Interviewer: The target is a GntR family transcriptional regulator from Pseudomonadota.

Target sequence: MFDIQPSSPTPIYRQVIDQVRRLVAGGQLRACDELPSVRSVAERHAINPMTVSKAYSLLEAEGLLTRRRGVGMAVAEGARPAHPPSDRLALLQPALDAAAQQAAQLGLPRETVLQAFDTALRALLTDPKSTP

Starting minibinder: PSPAVRAVRRIRAFLEAGDKENFFYYLFRFVRRYGDRFERDGLTEAARLARALYRLMLSDKDPDENFDAMKRYFDRLARLVEAR

Modelled complex:
């Protein structure tokens, strides 16, 4: 479920939070869907279980997750499901702005950057029946 | 025992078992739930410890760097809660 980048300047607990938010906004996680256990995430990604617990605790505190039978985490029933594409794009916009600024600092031609991004998207979005 | 005393005892049991997942989870819920309540009840030192714990738990530091401080603040808070 998660793509953890330990070398990222973004703290790991924040990466988990942002990914859950995007999965809910995009409709990949729906109300009452169960999240993987803290233990399984920590073992799979070789990270401190306290870091995953922090991410899940913060998401519960803001009402996106809730604890269910057997102490598992699930998407809250009142969580917002899929958003219109324009609202979902707003969640992506800060990353786009940062990438554009870095591309400008590197002096990259516009078409080179657009083709590189298109290639990256095709690696992730080319299976219409397996959309993440 | 009061709900606060029961919560403290549960959190302590997780700490003693080395269960970092549940130690963090239940401590975070405890300080959020009881922080304002301690202030309203005139438990000024407990309220200050709960706020300090909350800030430590939200800090961007590696959890291992904060763990000893969280334990110390929790132990002090727990003693105040249980002394009632």
């Amino acid at each position: 479920m998660f793509d953890i980048q330990p070398s990222s300047p973004t703290p790991i607990y924040r990466q988990v939070i942002d990914q859950v938010r995007r999965l809910v906004a995009g409709g990949q996680l729906r109300a009452c869907d169960e999240l993987p256990s803290v233990r399984s995430v920590a073992e799979r990604h070789a990270i401190n279980p306290m870091t995953v617990s922090k991410a899940y605790s913060l998401l519960e505190a803001e009402g996106l997750l809730t604890r269910r039978r057997g102490v598992g985490m699930a998407v809250a029933e009142g969580a917002r499901p899929a958003h219109p594409p324009s609202d979902r794009l707003a969640l992506l916009q800060p990353a786009l702005d940062a990438a554009a600024q870095q591309a400008a600092q590197l002096g990259l031609p516009r078409e080179t950057v657009l083709q590189a991004f298109d290639t990256a998207l095709r690696a992730l979005l080319t299976d219409p029946k397996s959309t993440p | 025992p009061s709900p606060a005393v029961r919560a403290v005892r549960r959190i302590r049991a997780f700490l003693e078992a080395g269960d970092k997942e549940n130690f963090f989870y239940y401590l975070f819920r405890f300080v959020r739930r009881y922080g304002d309540r301690f202030e309203r009840d005139g438990l000024t030192e407990a309220a200050r410890l709960a706020r300090a714990l909350y800030r430590l738990m939200l800090s961007d530091k590696d959890p291992d760097e904060n763990f000893d401080a969280m334990k110390r603040y929790f132990d002090r808070l727990a003693r105040l809660v249980e002394a009632r």

All structures and binding effects here are computer predictions, not laboratory measurements.

The first mutant combines binder substitutions E21Q, R29K and L58Y. What do the original residues touch?

Designer: On helix 2, E21 rests against target V38 and S53, and R29 forms a salt bridge with target E60. On helix 3, binder L58 meets the target's own L58. The mutant is predicted to bind far more weakly, with no dependable placement on the target. Tyrosine may crowd the leucine pairing, but any of the three could be responsible.

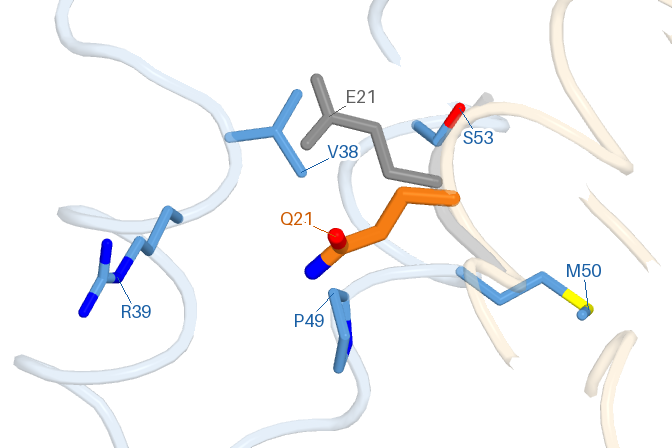
E21Q overlaid on the earlier pose near target V38, R39 and S53, with the old side chain gray, the new one orange and target residues blue. Dashes in these pictures mark polar contacts in a single prediction; the description keeps to bonds found in a majority of the models.

Interviewer: What about F24S, L58V and D60V?

Designer: Besides the leucine pairing, these alter helix 2's F24, which lies against target M50, S53 and K54, and loop residue D60, which hydrogen-bonds to target Y13. Together they are predicted to weaken binding greatly, leaving the pose uncertain. Losing both nonpolar bulk and a hydrogen-bonding side chain could explain it.

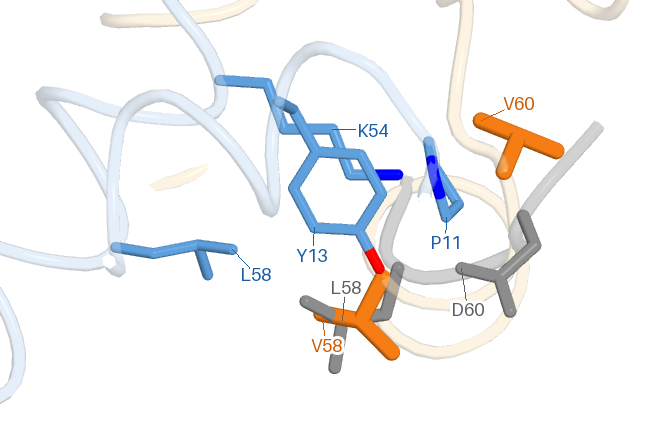
D60V and L58V overlaid on the earlier pose near target Y13, K54 and L58.

Interviewer: And F24M, L58E and M70P?

Designer: F24 and L58 change again, along with helix 4's M70, which only grazes target M50. Much weaker binding is predicted, without a reliable pose. A charge beside the target's leucine and a proline within a helix are both plausible costs.

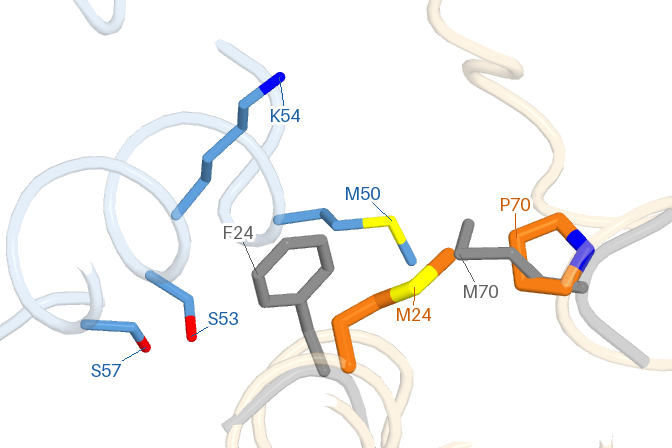
F24M and M70P overlaid on the earlier pose near target M50, S53 and K54.

Interviewer: How does P63M fare alone?

Designer: P63 sits at the start of helix 4, against target M50. Methionine is predicted to weaken binding sharply, and no convincing complex emerges. Proline's compact, rigid ring may fit this spot and set up the helix in a way a flexible chain cannot.

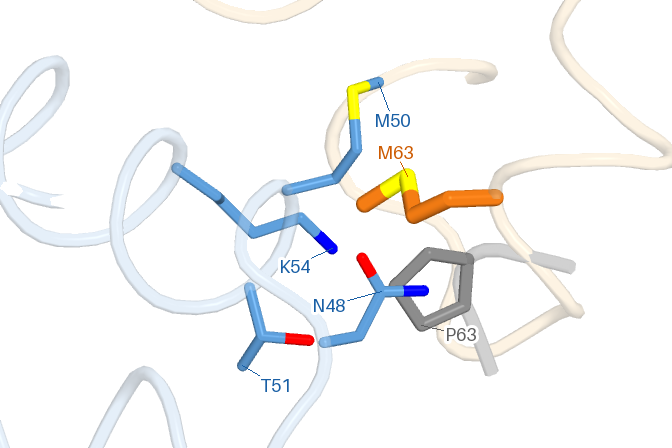
P63M near target N48, M50, T51 and K54.

Interviewer: What happens with N22W, Y25W and M57D?

Designer: On helix 2, N22 brushes target R67, while Y25 hydrogen-bonds to target E60 and contacts target R67 and M73. The backbone of helix 3's M57 hydrogen-bonds to target K54. This mutant is predicted to bind much more weakly, with its position unresolved. The tryptophans may be too bulky, or aspartate may unsettle the helix.

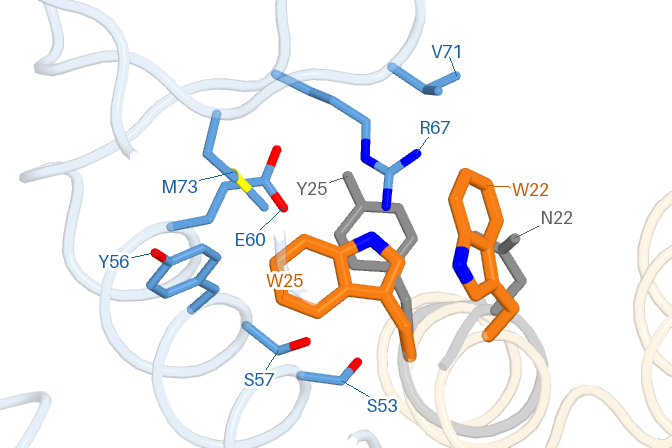
Y25W and N22W overlaid on the earlier pose near target E60, R67 and M73.

Interviewer: And E21A, Y25A and F28K?

Designer: Along with the E21 and Y25 side chains, these remove helix 2's F28, which covers target S57 and L58. The prediction is far weaker binding and no trustworthy pose. Lysine would suit that leucine surface poorly, though its effect is not isolated.

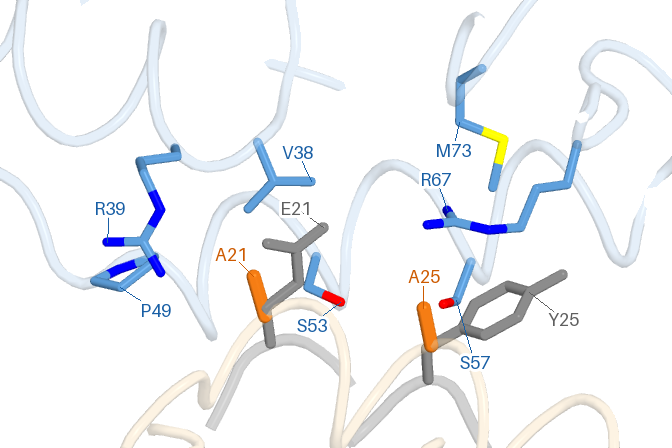
E21A and Y25A near target V38, S53, R67 and M73.

Interviewer: What do L58F, P63K and F67A do?

Designer: Binder L58 touches target L58, while P63 and F67, both on helix 4, touch target M50. The combination is predicted to weaken binding severely, with no settled arrangement. Stripping nonpolar cover from that methionine is one possible cause.

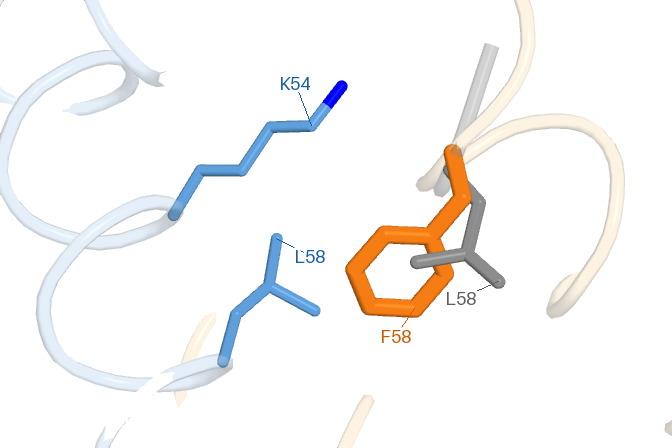
L58F overlaid on the earlier pose near target K54 and L58.

Interviewer: How about F24Q by itself?

Designer: It replaces the ring lying across target M50, S53 and K54. The mutant is predicted to bind far more weakly and cannot be placed reliably. Polar glutamine probably cannot match a broad hydrophobic face against methionine and the carbon stretch of lysine.

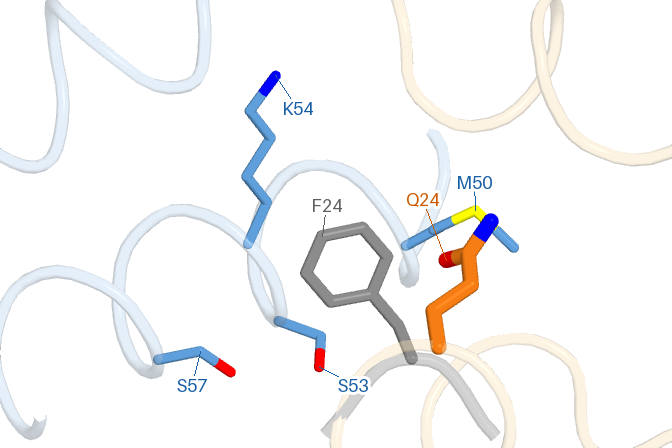
F24Q overlaid on the earlier pose near target M50, S53 and K54.

Interviewer: And F24S by itself?

Designer: The same ring gives way to a small hydroxyl side chain. A large weakening is predicted, again without a credible pose. So this substitution could alone account for the earlier result with L58V and D60V. The starting design remains the running best.

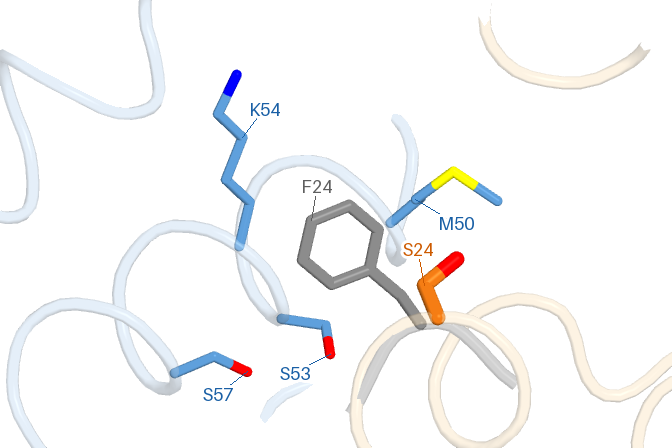
F24S overlaid on the earlier pose near target M50, S53 and K54.

Interviewer: What does F67Y do?

Designer: It adds a hydroxyl to the helix 4 ring touching target M50. This is predicted to strengthen binding greatly, and the mutant becomes the running best. Y67 keeps the methionine contact, while binder loop residue D62 now settles against target P11 and I12. The loop may be better seated, although the contacts do not show how the hydroxyl brings that about.

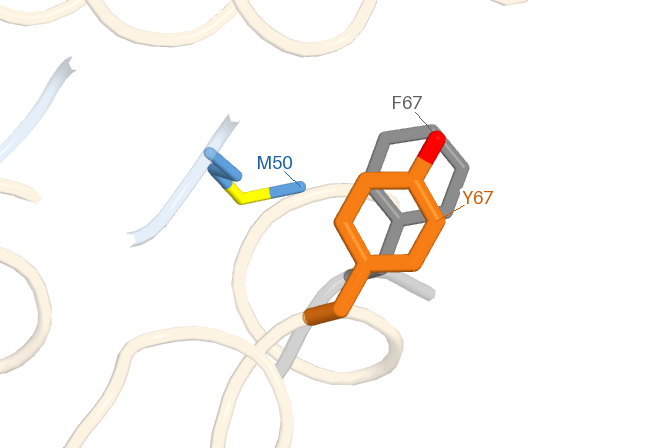
F67Y beside target M50.

Interviewer: What about adding N66Y?

Designer: N66, on helix 4, has no consistent contact with the target. With tyrosine, the binder is predicted to bind more tightly, so both tyrosines carry forward in the running best. Y66 hydrogen-bonds to target K54, probably because its longer side chain spans a gap that asparagine cannot.

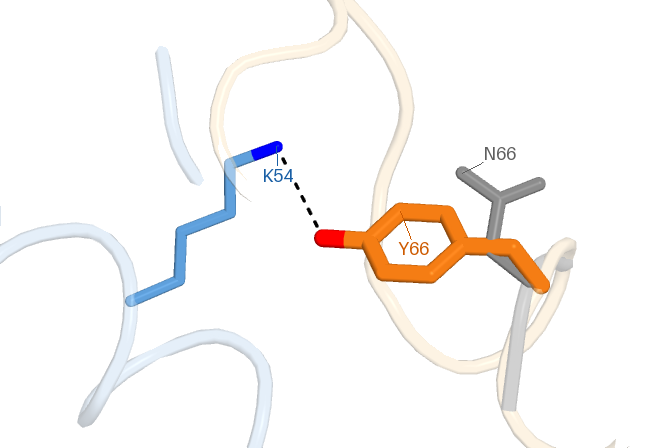
N66Y beside target K54.

Interviewer: And K20G, Y25A and K61E on that background?

Designer: Helix 2's K20 leans on target M50, Y25 engages target E60, R67 and M73, and loop residue K61 hydrogen-bonds through its backbone to target K54. The set is predicted to strengthen binding, and all three join the running best.

G20 and A25 only skim the target, while E61 keeps the backbone bond. Binder L58 regains contact with target L58, and binder D64 its hydrogen bond to target N48. However, binder N22 loses a hydrogen bond to target R67, and binder R29 sits near that like-charged arginine. Smaller side chains may let helix 2 settle, or glutamate may suit the nearby target lysine, but no substitution can be credited separately.

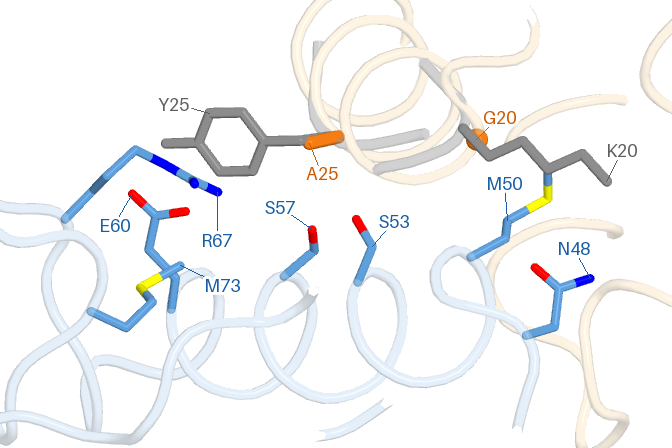
Y25A and K20G near target M50, E60, R67 and M73.

Interviewer: How does D62V fare?

Designer: In the loop, D62 nestles against target P11, I12 and T51 and hydrogen-bonds to the backbone of target I12 and Y13. Valine is predicted to bind far more weakly than the running best, with no dependable pose. Its side chain cannot accept hydrogen bonds, so it probably leaves those backbone groups without a partner.

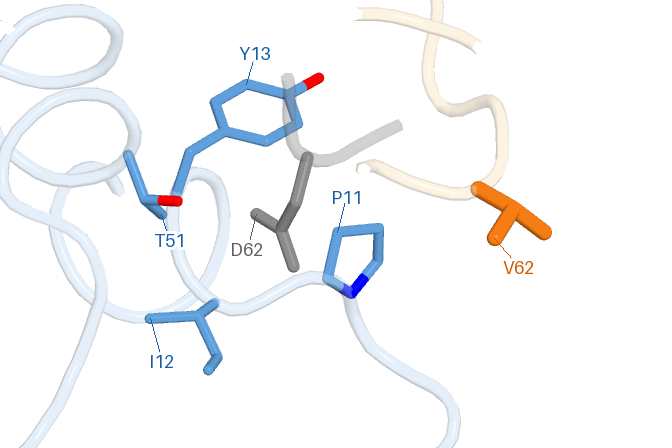
D62V overlaid on the earlier pose near target P11, I12, Y13 and T51.

Interviewer: What about E21R?

Designer: E21 contacts target V38 and S53, with a backbone hydrogen bond to that serine. Reversing its charge is predicted to weaken binding. R21 keeps the bond and touches target V38 and P49, but it approaches target R39, and the leucine pairing disappears. Repulsion between the arginines is a likely cost.

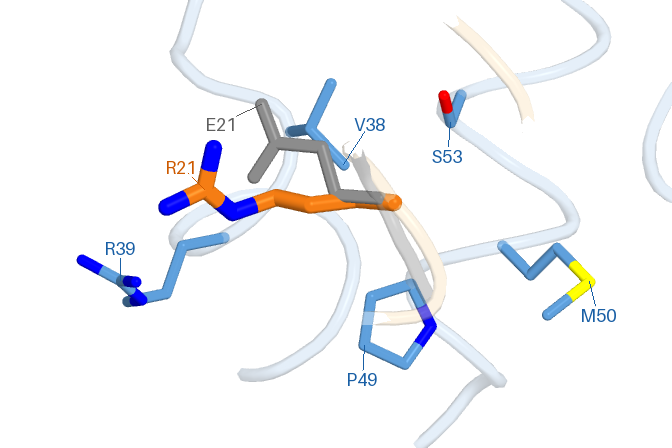
E21R near target V38, R39, P49 and S53.

Interviewer: And P63R?

Designer: In the running best, P63 is tucked against target M50, T51 and K54. The mutant is predicted to bind more weakly. R63 finds no lasting contact, and the interface shifts. Binder F23, D62 and Y66 gain contacts with target M50, Y13 and K54 respectively, while binder F24, R32 and L58 lose theirs with target M50, A61 and L58. As with methionine, a long side chain seems unable to reproduce proline's snug fit.

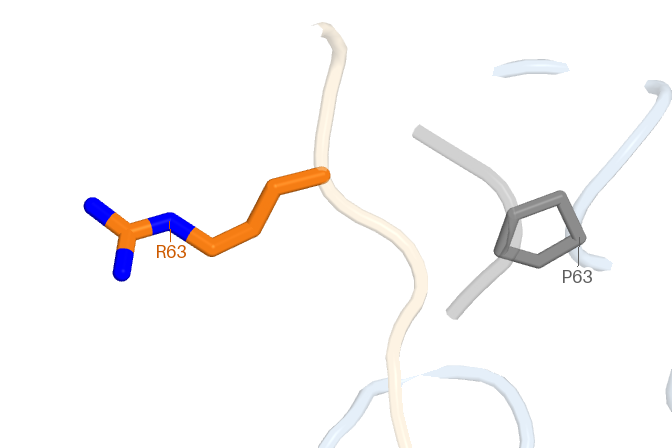
P63R, with the old binder overlaid on the new pose.

Interviewer: What happens with F28Q, M57W and P63I?

Designer: F28 now covers target S57, L58 and A61, M57's backbone bonds to target K54, and P63 sits as just described. These substitutions are predicted to weaken binding greatly, leaving the pose undetermined. Losing the ring or the proline would fit earlier results, but their shares are unknown.

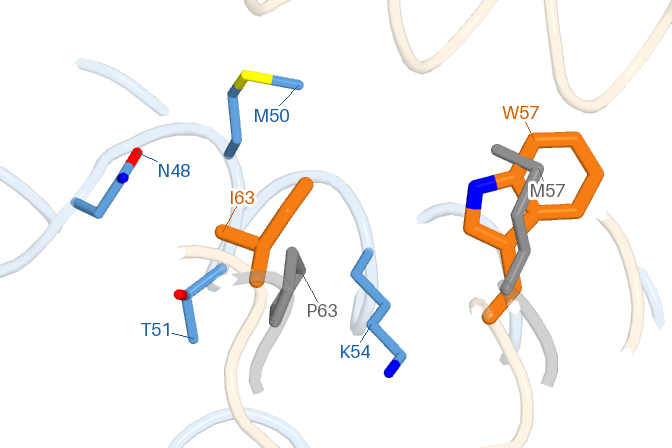
P63I and M57W near target N48, M50, T51 and K54.

Interviewer: Which design is best overall?

Designer: The one carrying K20G, Y25A, K61E, N66Y and F67Y. It has a confidently modelled interface and is predicted to bind far more tightly than the start.

Its sequence is: PSPAVRAVRRIRAFLEAGDGENFFAYLFRFVRRYGDRFERDGLTEAARLARALYRLMLSDEDPDEYYDAMKRYFDRLARLVEAR

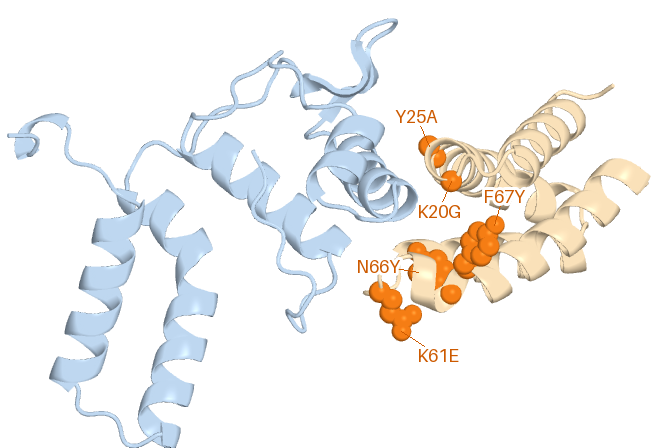
The final complex, with the target pale blue, the binder pale orange and side chains differing from the start as orange spheres.

Interviewer: What does this target want from a binder?

Designer: The predictions favor nonpolar cover along the target helix bearing M50, K54 and L58. That means phenylalanine at binder position 24, proline at 63 and tyrosine at 67. Binder F28 and L58 extend the cover, though they change only in combinations.

They also favor precise polar partners: aspartate at binder 62 for the backbone of target I12 and Y13, and tyrosine at 66 for target K54, which the binder backbone at 57, 59 and 61 also holds. Binder D60 and D64 add hydrogen bonds to target Y13 and N48. Small residues are acceptable at binder 20 and 25, at least alongside E61.

They disfavor polar replacements for binder F24, a nonpolar residue at 62, long side chains at 63, and a positive charge at 21, beside target R39.